# Fitting a minibinder to a basic, helical face of a phage integrase SAM-like domain

This site mixes two kinds of chemistry. Lysines and arginines lie among tyrosines, small aliphatic residues and hydroxyl groups, so a binder has to cover nonpolar surface while accommodating the charged and polar groups beside it. The target is a phage integrase SAM-like domain-containing protein from Parabacteroides, possibly just one domain of it, and the binder is a 73-residue miniprotein. Every structure and binding effect here is a model prediction, not an experimental finding.

Target sequence: MTQNIFVYMDFQVARKREAGKDSTADLYRVVRNRLYRFWKGASLQWTDITTAMVDDFGGSLRAEGLAVNTVNSYLSSFRALCHTALREGLPGPACDPFAGLHLKREE

Starting binder: MSELEKMEEKLRAELEQMSKEELIELFMEMVEGMDPEYQEYEREKVEEMSKDDLIDLIIFIKIEIFLDEEEEQ

Folding the sequences together gives this model.
Amino acid sequence: MTQNIFVYMDFQVARKREAGKDSTADLYRVVRNRLYRFWKGASLQWTDITTAMVDDFGGSLRAEGLAVNTVNSYLSSFRALCHTALREGLPGPACDPFAGLHLKREE
Amino acid sequence: MSELEKMEEKLRAELEQMSKEELIELFMEMVEGMDPEYQEYEREKVEEMSKDDLIDLIIFIKIEIFLDEEEEQ
Repeated sequence: MTQNIFVYMDFQVARKREAGKDSTADLYRVVRNRLYRFWKGASLQWTDITTAMVDDFGGSLRAEGLAVNTVNSYLSSFRALCHTALREGLPGPACDPFAGLHLKREE
Repeated sequence: MSELEKMEEKLRAELEQMSKEELIELFMEMVEGMDPEYQEYEREKVEEMSKDDLIDLIIFIKIEIFLDEEEEQ
């Protein structure tokens, strides 16, 4: 059964907040909300997360005026959420959509 | 000047008085809930940033969190 990733991200935000990791919960929540505005759909499935989708998301954040370092931190947070899902036995992205992504400073 | 711009200027002035090491620890609080290998990656990333770039990063994230909370009201 396919699960809506926005619901999973909301679950992770709540877990971090209950564990006393409020700053991480806040960071995950803003990333979740940015992703929601980007995606435009009611549901985001694990199969929707591809390298192209991740690149497009980062590009949309840059187009909204976010600096490269901020975009890289948001993408790193999303990567961490996806890897947590895999460790917990959820399907996760079919292939690592971050495999070609280097969180690097651009000049 | 807008209230957001005043908030940013005040926050920047406060952060500029901190050492880079103090700023790194402030940022590491934001990633404290991540798995250790991701925390380690984030620390290495910010240690290589200039102090000014790290201040910019912290400000952007804090302002985003503030704005996100206001929209929830």

Each variant is built on the reference, the best design so far, and compared with it. Residues belong to the binder unless labelled as the target's.

## Helices 4 and 3, opposite target R29 and H83

D68R replaces a helix 4 aspartate that forms a salt bridge with target R29, packs against target V30 and hydrogen-bonds to target N33. When it is introduced, the predicted complex is far weaker, and the reference stays. No reliable binding arrangement emerges. A long cation probably fits poorly where a short anion sat beside a target arginine.

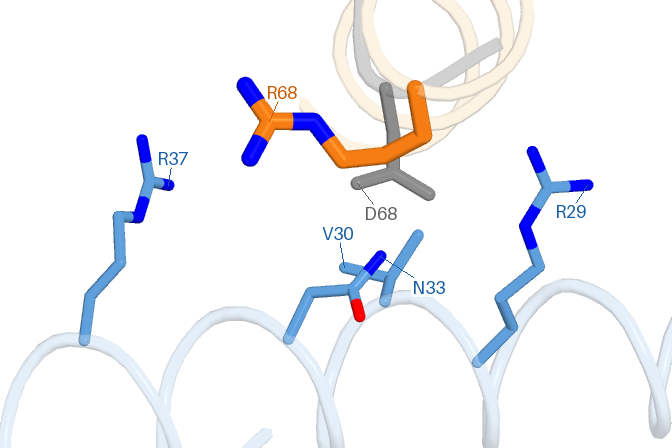
D68R beside target R29, V30, N33 and R37, with the old side chain gray, the new one orange and target residues blue. Only one of the repeated predictions is pictured each time, with dashes for its possible hydrogen bonds; only those that persist from model to model count as bonds in the text.

Y38F removes the hydroxyl from a helix 3 tyrosine that lies against target R79, A80 and H83 and hydrogen-bonds to that histidine. Against the reference, it likely wins on binding and is carried forward. The ring keeps all three packing partners, although its hydrogen bond goes, as does a backbone-to-backbone one between M30 and target T24. This patch may favor a plain ring, which is easier to strip of water.

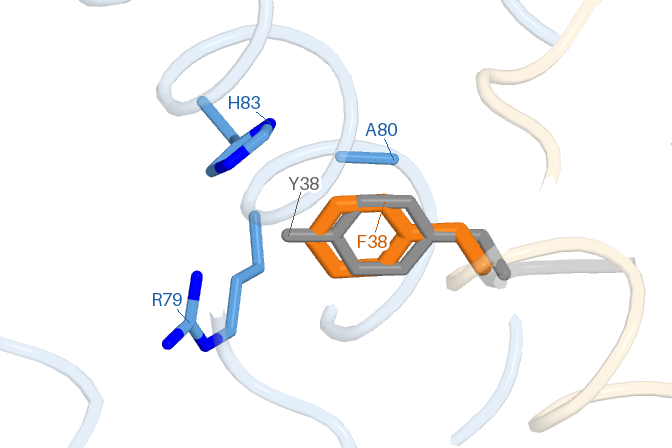
Y38F with target R79, A80 and H83.

D68F puts an aromatic ring in place of the aspartate that contacts target R29, V30 and N33. Judged against the reference, it confers greatly diminished predicted binding and is dropped. The binder finds no dependable placement. Since both a cation and a neutral ring fare badly, added bulk or loss of the carboxylate is a likelier common cause than repulsion alone.

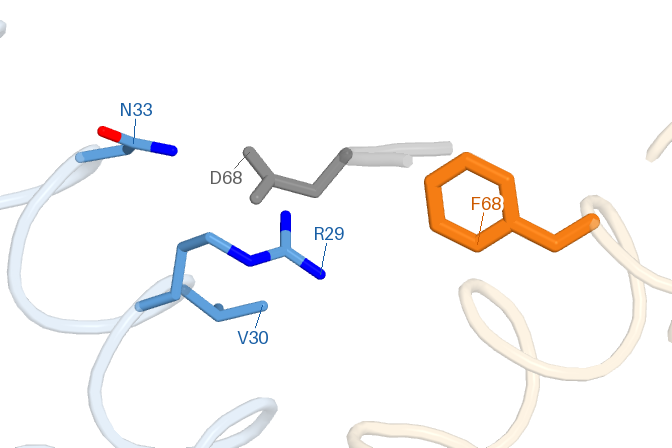
D68F near target R29, V30 and N33, with the variant laid onto the earlier design's pose.

## Helix 2 and the following loop

V31G strips the side chain from a helix 2 valine that only grazes target T24. Once it is introduced, the modelled interaction weakens sharply, so V31 stays. Glycine also grazes target T24, and M30 regains its backbone-to-backbone bond there, but G33 loses its hydrogen bond to that threonine and L57 leaves target N69. These shifts hardly explain so large a loss. Glycine may loosen the helix that positions the loop.

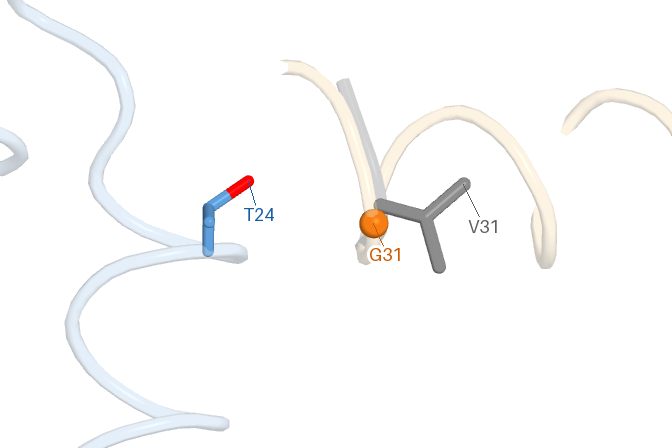
V31G with target T24.

M34G and F60V come together. In the loop, M34 packs against target Y28, S77 and A80, while F60 in helix 4 brushes target A67 and T70. With both replacements, the binder is predicted to grip far worse, and neither is kept. G34 merely skims target K16, and the backbones of M30 and G33 lose hydrogen bonds to target T24. New packing of V60 on target T70 and V31 on target L27 does not compensate. Removing the methionine is the plausible culprit, but the pair cannot be separated.

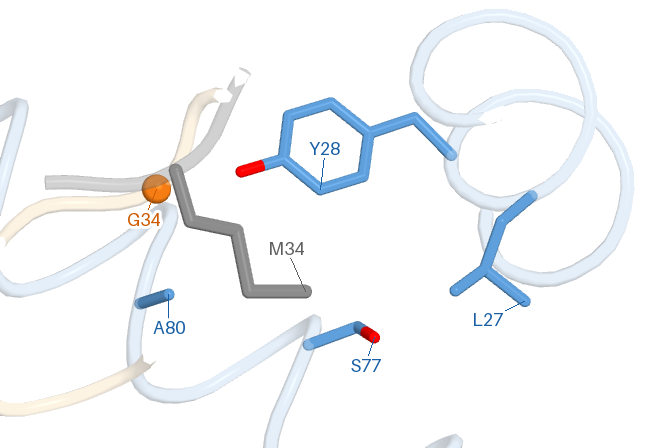
M34G with target L27, Y28, S77 and A80.

## Along helix 4

E64D and E69Y alter two glutamates. E64 rests on target V30 and pairs with target R34; E69 pairs with target R29 but lies near the like charge of target D26. When both are introduced, the predicted complex is tighter, and this variant becomes the reference. D64 retains the old contacts and adds a hydrogen bond to target Y74. Y69 scarcely meets target R29, which E72 now packs against and salt-bridges. The extra bond, relief of repulsion, or both could account for the gain.

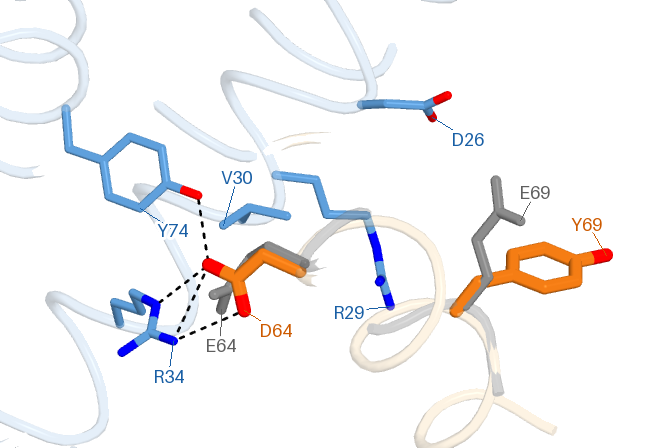
E64D and E69Y with target D26, R29, V30, R34 and Y74.

V31T and D68Y change the valine that brushes target T24 and L27 and the aspartate that engages target R29, V30 and N33. Against the reference, the pair likely loses on binding by a wide margin and is discarded. No trustworthy complex is obtained. Tyrosine fits the pattern of large residues faring badly at 68, though threonine may also contribute.

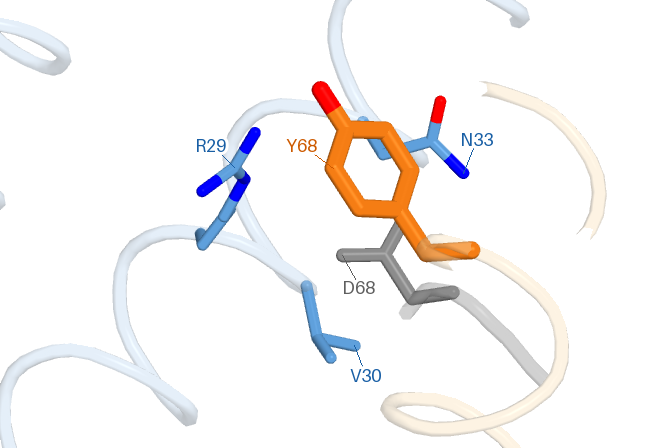
D68Y with target R29, V30 and N33.

F60Q replaces a ring that now packs against target L66 and T70. Judged against the reference, it confers improved predicted binding and is retained. Glutamine preserves that packing and hydrogen-bonds to target T70 and the backbone of target A67. Elsewhere, D68 loses its salt bridge but bonds to the backbone of target V30, M34 leaves target A80, and K45 loses a hydrogen bond to target S73. The amide probably suits this loop-to-helix junction because it satisfies polar groups that a ring can only cover.

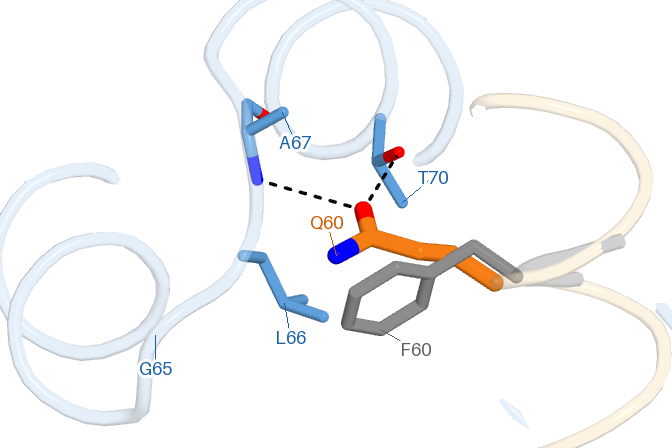
F60Q with target G65, L66, A67 and T70.

## Both sides of the loop

M30L and E32D lie in helix 2. M30 packs on target S23 and bonds through its backbone to target T24, while E32 leans on target K21 and forms a salt bridge with it. Once both are introduced, the modelled interaction strengthens, and both carry forward. Those contacts survive, the D32 backbone gains a hydrogen bond to target T24, and M34 returns to target A80. Less flexible side chains may seat this segment better, though neither replacement can be credited alone.

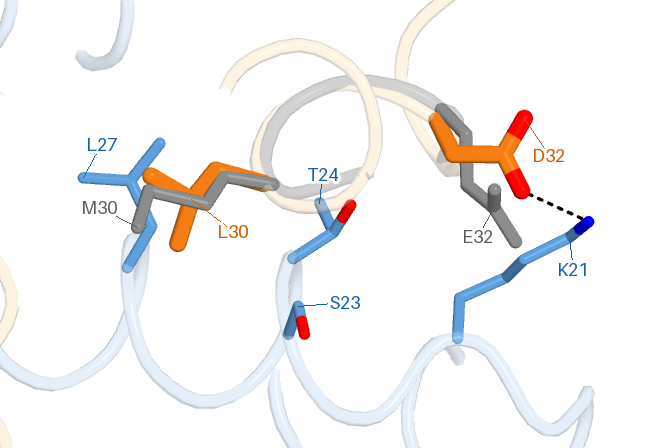
M30L and E32D with target K21, S23, T24 and L27.

D35N and E42T remove two carboxylates: the loop's D35 pairs with target R87, and E42 in helix 3 hydrogen-bonds to target S76. With these replacements, the binder is expected to grip far worse, and the reference stands. Its position on the target becomes uncertain. Asparagine cannot make the salt bridge and threonine may be too short to reach the serine, so either could matter.

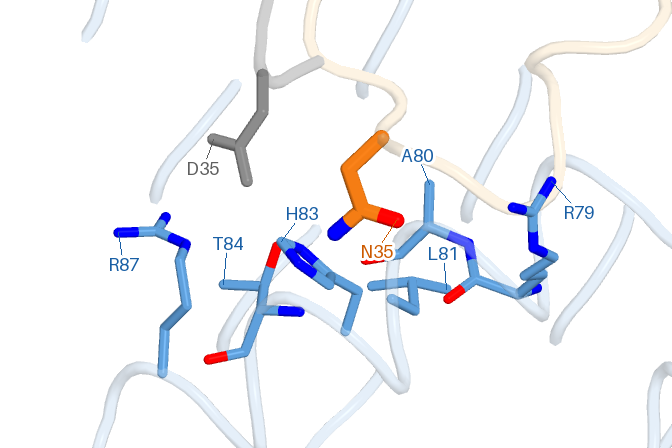
D35N near target R79, A80, L81, H83, T84 and R87, with the variant laid onto the earlier design's pose.

G33S and E42K change the loop glycine, whose backbone hydrogen-bonds to target K16 and T24, and the glutamate bonded to target S76. When they are introduced, the predicted complex is far weaker, and both are set aside. The binder shifts. S33 only grazes target K16, Y28 and A80, and K42 has no lasting partner. M34 leaves target S77 and A80, and F38 leaves target H83. Serine may crowd a close backbone approach, and lysine may be unwelcome on this basic face; their effects are not separated.

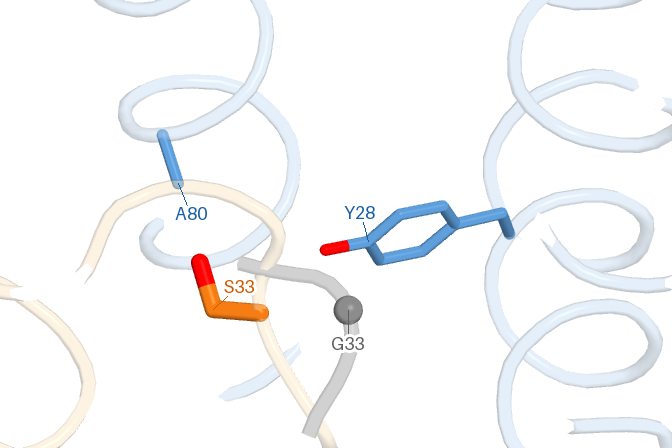
G33S with target Y28 and A80, with the old binder laid onto the new pose.

D35E and D64E lengthen two acids. D35 pairs with target R87, while D64 packs on target V30 and Y74, pairs with target R34 and hydrogen-bonds to the tyrosine. Against the reference, the variant likely ties on binding and is not adopted. E35 keeps its salt bridge, packs on target R87 and adds hydrogen bonds to target H83 and T84. E64 holds target V30 and R34, but both it and I61 lose target Y74, and D68 loses its bond to the target V30 backbone. Gains and losses may cancel, or the conserved charges may matter most.

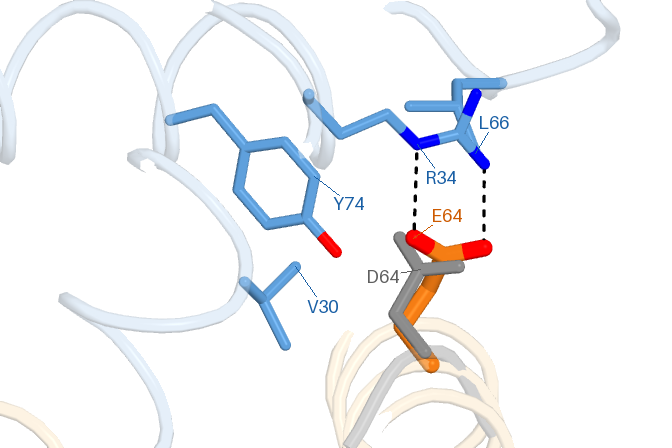
D64E with target V30, R34, L66 and Y74.

## The edges near target S23 and S73

E29D shortens a helix 2 glutamate that lightly touches target S23 and T24. Judged against the reference, it confers essentially no change in predicted binding, so E29 remains. Aspartate gains a hydrogen bond to target S23, but at this edge such a bond may simply replace one with water.

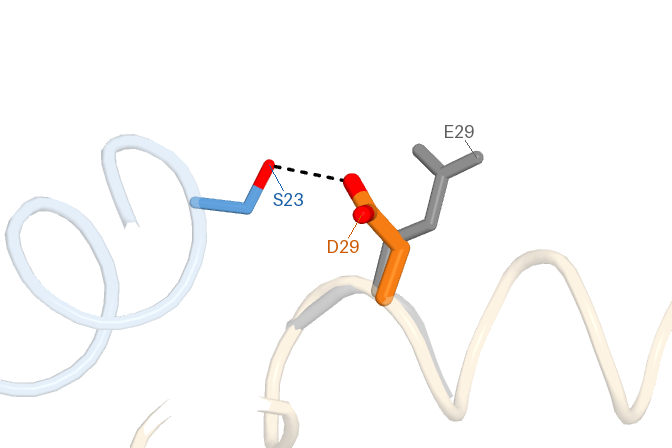
E29D with target S23.

V31I and K45L affect marginal contacts: V31 brushes target T24 and L27, and K45 in helix 3 brushes target N72, S73 and S76. Once both are introduced, the modelled interaction weakens, and neither is kept. I31 skims the same residues, and L45 only grazes target R105. L30 gains a backbone-to-backbone bond to target T24 and D35 bonds to target T84, but packing is lost between L30 and target S23, D32 and target K21, and M34 and target A80. Isoleucine may nudge the neighboring segment out of place, although leucine could share responsibility.

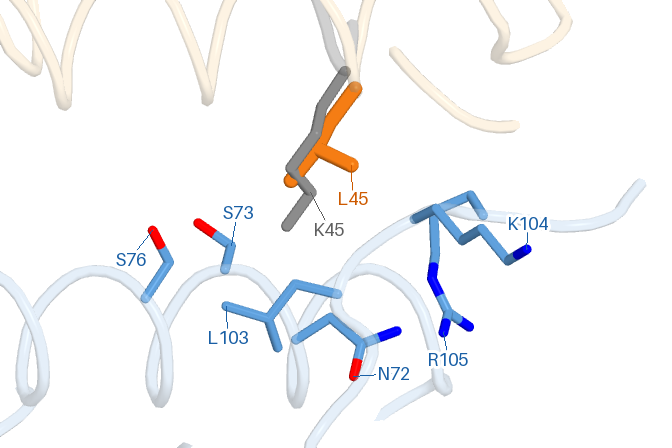
K45L with target N72, S73, S76, L103, K104 and R105.

E29K reverses the charge of the glutamate bordering target S23 and T24. With it, the binder is predicted to grip about the same, and the reference is unchanged. Lysine touches those residues just as lightly. D32 loses its packing and salt bridge with target K21, suggesting that this pairing is not essential.

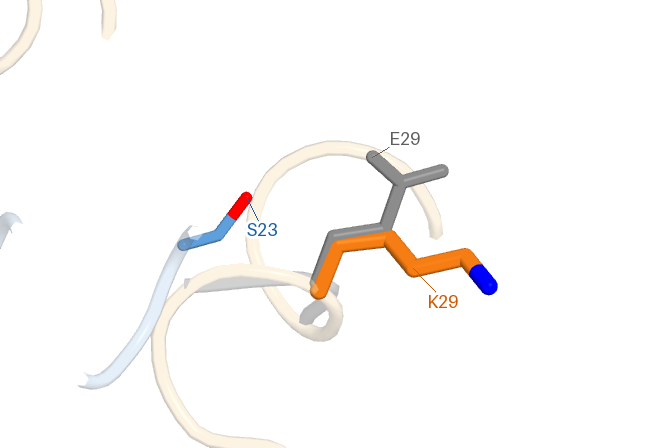
E29K with target S23.

E29R replaces the same glutamate, at the fringe of target S23 and T24. When it is introduced, the predicted complex is essentially no different, and E29 stays. Arginine also makes only glancing contact with both. Position 29 appears exposed enough to accept either charge.

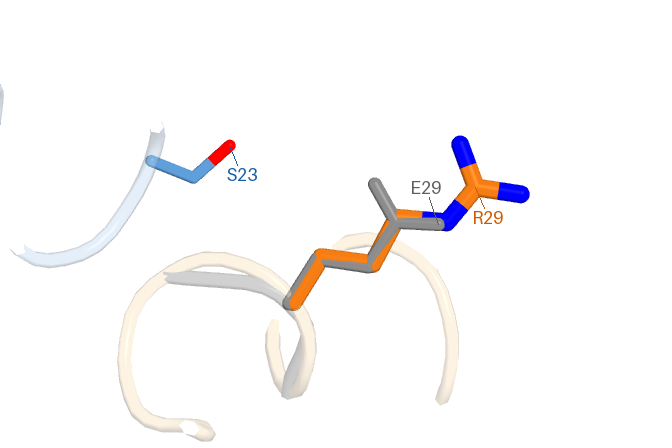
E29R with target S23.

## What the target asks of a binder

The best design carries M30L, E32D, Y38F, F60Q, E64D and E69Y. It is predicted to bind far better than the starting design, with a confidently modelled interface.

Final binder: MSELEKMEEKLRAELEQMSKEELIELFMELVDGMDPEFQEYEREKVEEMSKDDLIDLIIQIKIDIFLDYEEEQ

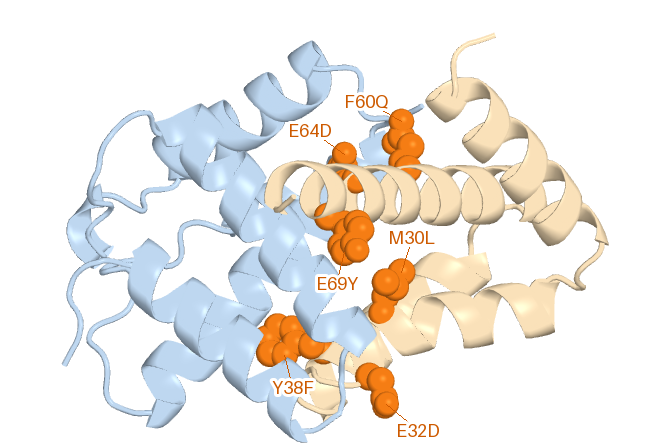
The whole final complex, with the target pale blue, the binder pale orange and side chains that differ from the start shown as orange spheres.

The predictions favor a closely seated helix 2 and loop, with the backbones of L30, D32 and G33 bonded to target T24, and G33 also to target K16. Beside them, M34 supplies flexible nonpolar packing on target Y28, S77 and A80, and a plain aromatic ring at 38 covers target R79, A80 and H83. At 60, they favor an amide that both packs and hydrogen-bonds around target L66, A67 and T70.

Acids are favored at 35, 64 and 72, facing target R87, R34 and R29 respectively, and at 42, facing target S76, although none is tested alone. Position 68 appears to need a compact polar side chain such as aspartate against target V30 and N33, even when its salt bridge is absent.

The predictions argue against arginine or aromatic bulk at 68 and against glycine at 31, where valine remains the preferred choice despite its slight contact. Evidence from paired replacements also cautions against enlarging G33, removing the M34 side chain or giving up the carboxylates at 35 and 42. Position 29 tolerates every charged residue tried, with no predicted benefit from any.